Engineer: This site on a putative acetyltransferase from Oceanobacillus mixes aromatic and aliphatic side chains with charged and polar ones. How does a minibinder cover the greasy parts while leaving the polar groups with partners?

The target sequence is: MRIRIANPGDAAGIAKVHVDAWRTTYNGILPQEFLNRLDYGNRTNLWIENLKTDTIFVAVNTKEEIIGFATGGHKKSQGYNDFQGELYAIYILEEFQGMAIGKKLLNRIVEYLKTLQINSMLVLVLKENPAVQFYHAMGAQKIDSITITIAGEKVQEEVYGWNNLEILHK

The starting binder, 78 residues long, is: QGIIPFEDAMQLVEDAGPEELVGNGVKGIRDEKGNILTEDEALERYLKWAKENKPDFDEEEAREKFQEIMDAVRFNRQ

Predicted structure:
Amino acid sequence: MRIRIANPGDAAGIAKVHVDAWRTTYNGILPQEFLNRLDYGNRTNLWIENLKTDTIFVAVNTKEEIIGFATGGHKKSQGYNDFQGELYAIYILEEFQGMAIGKKLLNRIVEYLKTLQINSMLVLVLKENPAVQFYHAMGAQKIDSITITIAGEKVQEEVYGWNNLEILHK
Amino acid sequence: QGIIPFEDAMQLVEDAGPEELVGNGVKGIRDEKGNILTEDEALERYLKWAKENKPDFDEEEAREKFQEIMDAVRFNRQ
Repeated sequence: MRIRIANPGDAAGIAKVHVDAWRTTYNGILPQEFLNRLDYGNRTNLWIENLKTDTIFVAVNTKEEIIGFATGGHKKSQGYNDFQGELYAIYILEEFQGMAIGKKLLNRIVEYLKTLQINSMLVLVLKENPAVQFYHAMGAQKIDSITITIAGEKVQEEVYGWNNLEILHK
Repeated sequence: QGIIPFEDAMQLVEDAGPEELVGNGVKGIRDEKGNILTEDEALERYLKWAKENKPDFDEEEAREKFQEIMDAVRFNRQ
């Protein structure tokens, strides 16, 4: 199992992971109807566009199938002026979780941010998303909590941050 | 395709609700010249549009609805 930078041909594989991981991650948090209506084609189109501007790392199995991805770069969220970078997304198919793939993907994002002279990073995450535990274990601190509405559900969205990316050494 | 005209975004929201911005992968809203609107610019357009198109316009309710729309657009990045 290895991690590489994504290329434009990876859009459909990334989209499949994104949809499948959203369904397993947000089951019981967001409405089942909404999750069932997610469309691989629409999500593929989103990743075709993201690949034009964003740096994305993919985790691939021995068959070169994409099983996880992460993407990050300059902060896109407004506010939080002490943070220059942002982890936009990190997802791993449920059956491949607990194998340290998330840490490896995060480390590749941090290496990339350091090439941009960025030494701080934030991430937005729903409070009920188990990834909160992963960010905390990786040394992130909670910065904020706000209520948002997704698919008719009021949910808590939390902001986690790393003031100093040097703490994320291999 | 993830960046759509303001009018198309409003039509999608009116037809099917803000969650369809997530489902359709909408990550940004643009003006007629192709410029991506900032959240503040989109809010100004939304309030004007809602005042002109909603018979029971209430600014506070409209701001809450707009926040839901922008929550959906931002969630597509996660």

Analyst: All structures and effects here come from a prediction of the complex and a score of its interface, with nothing measured in a lab. On binder helix 2, V22 rests against target W22 and F34, while E20 forms a salt bridge with target R37. On helix 4, F75 sits among hydrophobic target residues, with polar links from binder D71, N76 and the terminal Q78 nearby. Each round compares a swap with the template, the best design so far.

Engineer: What does G23L do in helix 2?

Analyst: Predicted binding is much stronger. The glycine only grazes target F34 and N42, whereas leucine lies against F34, R37 and L38 and hydrogen-bonds to N42 through its backbone. Binder K27 also gains contact with target L46. Covering this patch probably helps, as may replacing a flexible glycine in a helix. G23L enters the template.

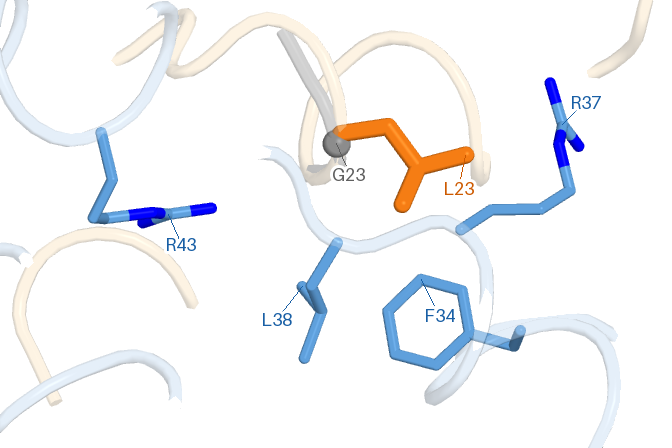
G23L is shown with the old residue in gray, the new in orange, and target F34, R37, L38 and R43 in blue. The close-ups each come from a single predicted structure, whose polar contacts are dashed; the text follows the consensus of the predictions, so the two can differ.

Engineer: And E68Y, in helix 4?

Analyst: That swap is computed to be unfavorable. Both side chains touch target T149, and tyrosine adds a hydrogen bond to target K154, so the contacts don't explain the decline. The template keeps E68.

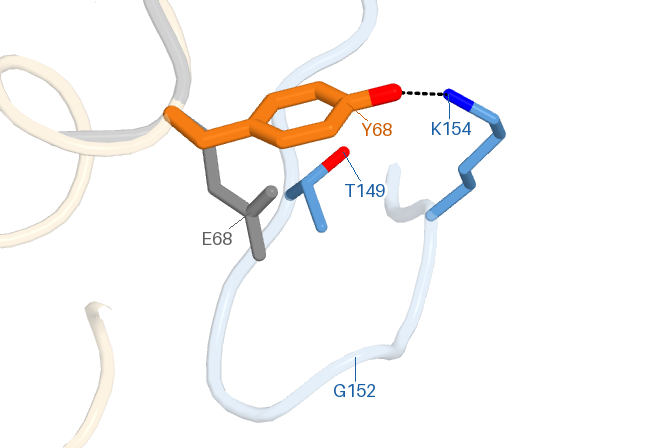
E68Y is shown beside target T149, G152 and K154.

Engineer: What about E68T at the same position?

Analyst: It is predicted to be harmless, with no real gain. Threonine touches target T149 just as glutamate does, suggesting that the negative charge is dispensable here. E68 stays.

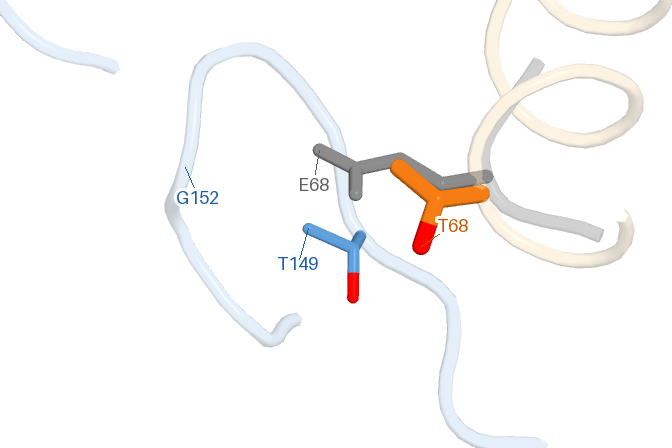
E68T appears with target T149 and G152.

Engineer: How does Q78W fare at the binder's C-terminus?

Analyst: It is predicted to destabilize the complex. Glutamine hydrogen-bonds to target E157, and its backbone bonds to target H18, W22 and Y91. Tryptophan leans on target L124 and E157 but retains only the H18 bond, and binder F75 loses contact with target L126. The bulky ring probably shifts the terminus away from its polar partners, so Q78 remains.

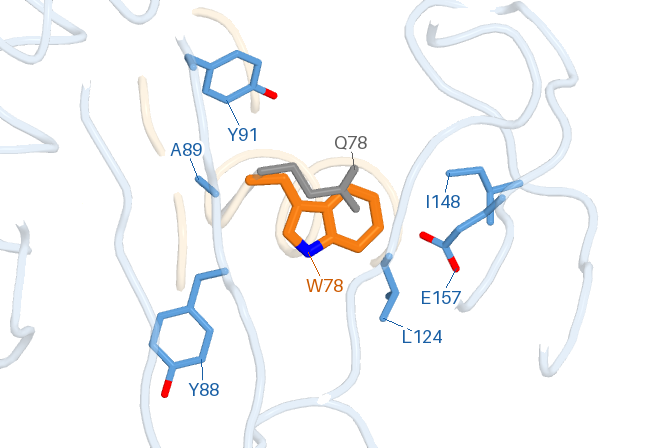
Q78W is drawn among target Y88, A89, Y91, L124, I148 and E157.

Engineer: What happens with K27I, in the loop after helix 2?

Analyst: Predicted binding is about the same. Isoleucine keeps lysine's contact with target L46 but loses its hydrogen bond to target N50, while binder N76 picks up contact with L46. Either that bond contributes little or the changes offset each other. The template retains K27.

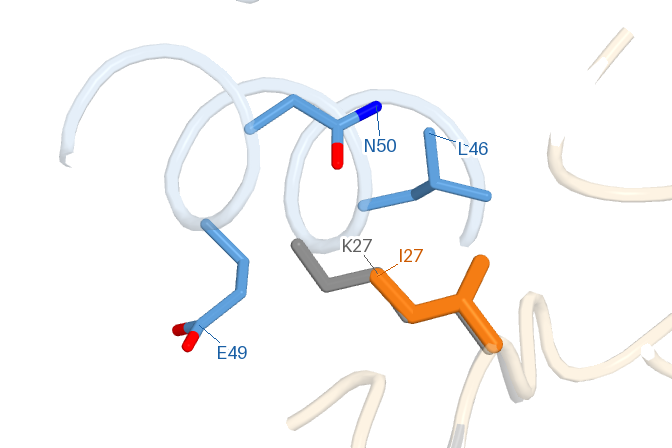
K27I is shown near target L46, E49 and N50.

Engineer: What does the round with V22D in helix 2 give?

Analyst: Much weaker predicted binding. Valine nestles against target W22 and F34. Aspartate keeps the F34 contact and the backbone hydrogen bond to target R43, but loses W22. A carboxylate is costly to strip of water, and this aromatic patch probably offers little in return. V22 is kept.

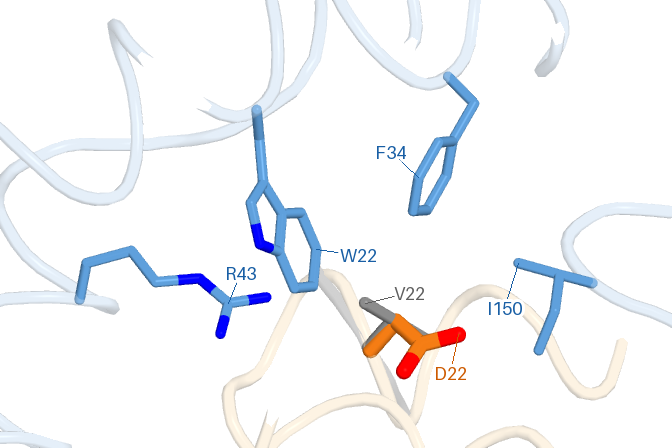
V22D appears with target W22, F34, R43 and I150.

Engineer: And next door, L23V?

Analyst: The swap is computed to be neutral. Valine no longer reaches target L38, but still meets target F34 and R37 and keeps the backbone bond to N42. This suggests the benefit over glycine doesn't depend on reaching L38. Leucine stays in the template.

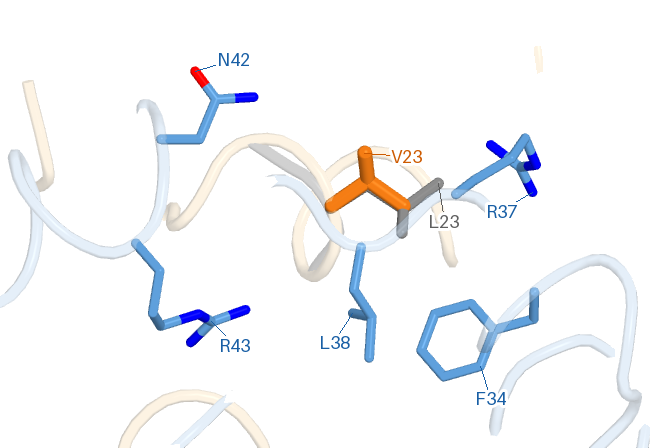
L23V is drawn against target F34, R37, L38, N42 and R43.

Engineer: How does D71T in helix 4 compare?

Analyst: It is roughly level with the template by the score. Threonine still touches target I148 but lacks aspartate's hydrogen bond to the backbone of target T149. Binder R74 gains a salt bridge to target E157, while binder Q78 loses its bond to E157 and F75 parts from target L126. These shifts may cancel out. D71 remains.

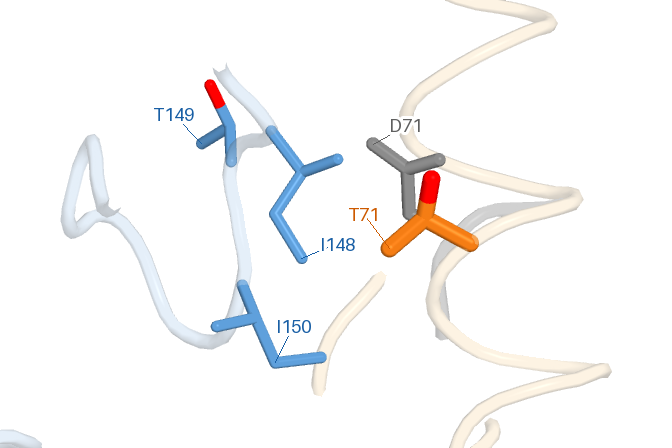
D71T is shown alongside target I148, T149 and I150.

Engineer: What about A72I, one residue along?

Analyst: It is predicted to be very harmful. Alanine only brushes target I150, whereas isoleucine presses against it. Binder R74 gains contact with target L124 and a salt bridge to E157, and binder N76 adds a backbone bond to target R43, but D71 loses its bond to target T149. Losing that bond is tolerated in D71T, so a likelier cause is the extra bulk displacing helix 4. The template keeps alanine.

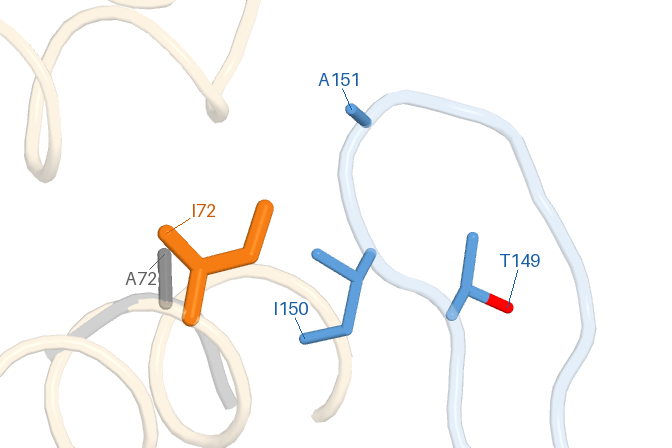
A72I appears beside target T149, I150 and A151.

Engineer: What does G25D do, in the loop just past helix 2?

Analyst: It is computed to be strongly unfavorable. Glycine scarcely meets target L46, while aspartate rests on it and hydrogen-bonds to target N50, and binder K27 loses both those partners. The backbone bond to target R43 moves from binder V22 to L23. Farther away, binder R74 pairs with target E157, and Q78 forms a backbone bond with target Y88. The loop seems to rearrange at a cost the new contacts don't repay. G25 stays.

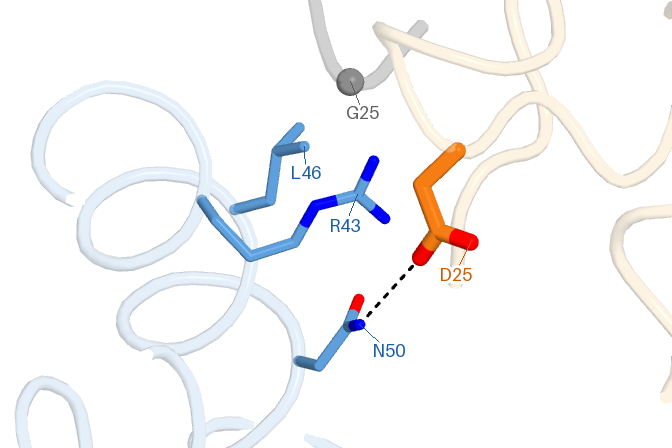
G25D is drawn with target R43, L46 and N50.

Engineer: And N24R, in helix 2?

Analyst: This one is superior by the score. Asparagine and arginine both make only glancing contact with target N42, and elsewhere binder R77 loses its contact with target K76. The contacts leave the gain unexplained. N24R joins G23L in the template.

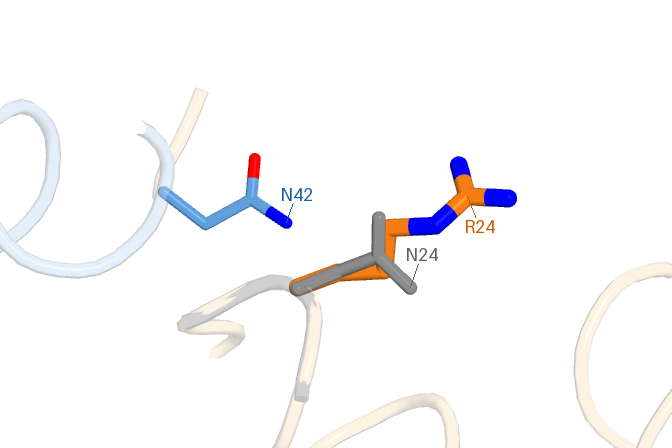
N24R is shown next to target N42.

Engineer: How does F75Y in helix 4 turn out?

Analyst: Predicted binding is far weaker. Phenylalanine is surrounded by target W22, Y26, L30, L126 and I150. Tyrosine gains a hydrogen bond to Y26 but loses touch with both leucines. Accommodating the hydroxyl probably spoils the ring's fit in this hydrophobic pocket. F75 is retained.

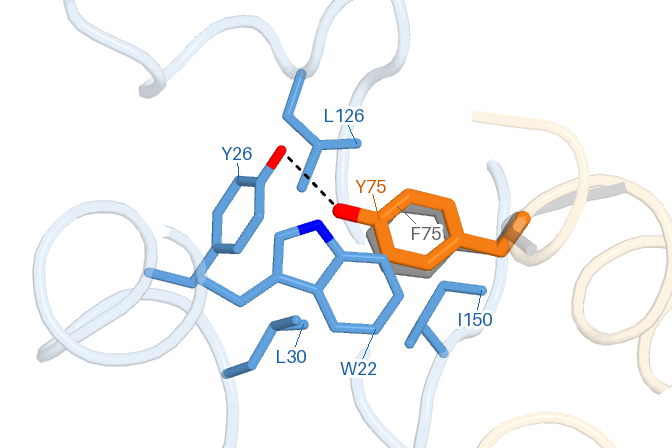
F75Y appears among target W22, Y26, L30, L126 and I150.

Engineer: Back in the loop, what about G25Y?

Analyst: It is predicted to destabilize the complex greatly. Where glycine skims target L46, tyrosine lies against target H18, R43 and L46. Binder Q1 and Q78 gain contacts with target E49 and L124, respectively. However, binder L23 loses its backbone bond to target N42, and binder K27 approaches the similarly charged target K76. Since aspartate also fares poorly, the loop may need glycine's small size or backbone freedom. G25 remains.

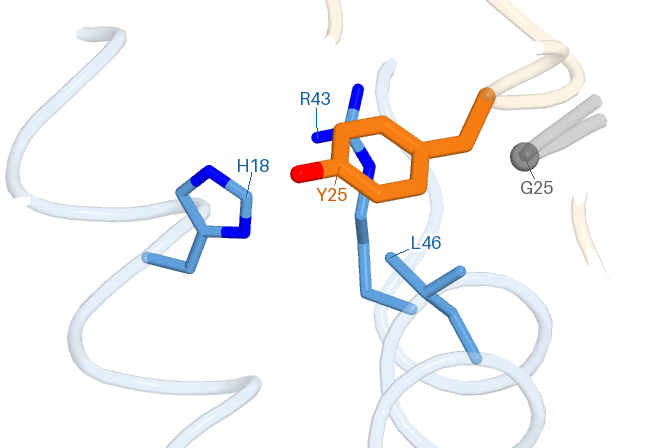
G25Y is drawn with target H18, R43 and L46.

Engineer: What does G2P do, in the loop at the binder's N-terminus?

Analyst: It is predicted to be helpful. Glycine has no consistent contact with the target, but proline settles against target N45, L46 and E49, and binder I3 now touches E49 too. The ring supplies nonpolar surface and restricts the backbone, either of which could help seat this end on the target helix. G2P is carried into the template.

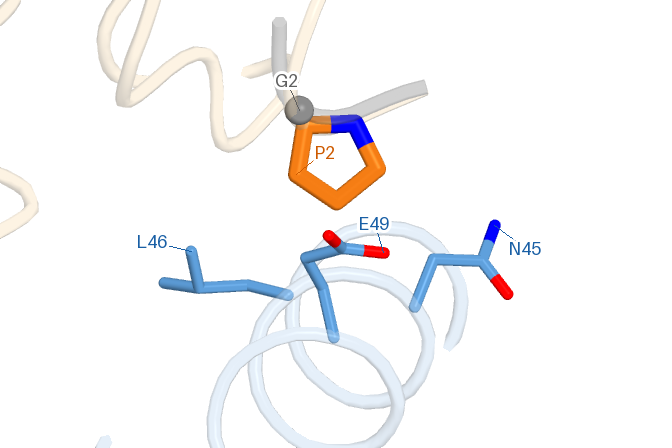
G2P is shown against target N45, L46 and E49.

Engineer: And N76D, in helix 4?

Analyst: It is markedly inferior by the score. Asparagine's hydrogen bond to target R43 becomes a salt bridge. Binder Q78 gains contact with target L124 but loses its backbone bond to target H18, and binder D71 loses its bond to target T149. The charge pair may not repay the cost of dehydrating aspartate and disturbing its neighbors. N76 stays.

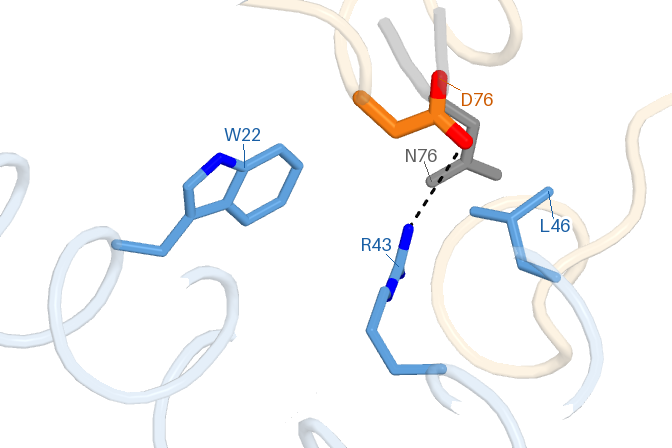
N76D appears with target W22, R43 and L46.

Engineer: Which design is best overall?

Analyst: The one carrying G2P+G23L+N24R. Its predicted binding is much stronger than the starting binder's, and its interface is modelled with confidence.

Its sequence is: QPIIPFEDAMQLVEDAGPEELVLRGVKGIRDEKGNILTEDEALERYLKWAKENKPDFDEEEAREKFQEIMDAVRFNRQ

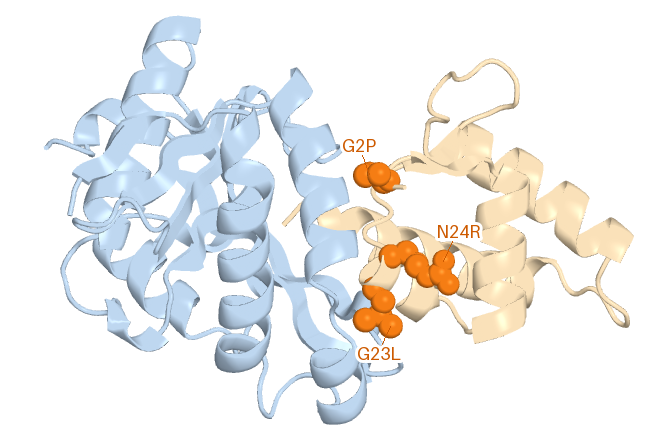
The whole final complex shows the target in pale blue and the binder in pale orange, with the G2P+G23L+N24R side chains as orange spheres.

Engineer: So what does this target want from a binder?

Analyst: The predictions favor a closely fitted nonpolar center: phenylalanine at binder position 75 in the pocket around target W22, Y26 and I150, valine at 22 against target W22 and F34, and leucine or valine at 23 over target F34 and R37. Around it, they favor neutral amides at binder 76 and 78, bonding to target R43 and E157, and proline at 2 beside target L46. Arginine at 24 is preferred for reasons the contacts don't reveal.

Binder position 27 tolerates isoleucine, and 68 and 71 tolerate threonine. The predictions argue for keeping glycine at 25 and alanine at 72, and for avoiding aspartate at 22, 25 or 76, tyrosine at 25, 68 or 75, and tryptophan at 78. Several of those swaps add a hydrogen bond or salt bridge yet weaken predicted binding, so a new contact has to be weighed against the fit it disturbs.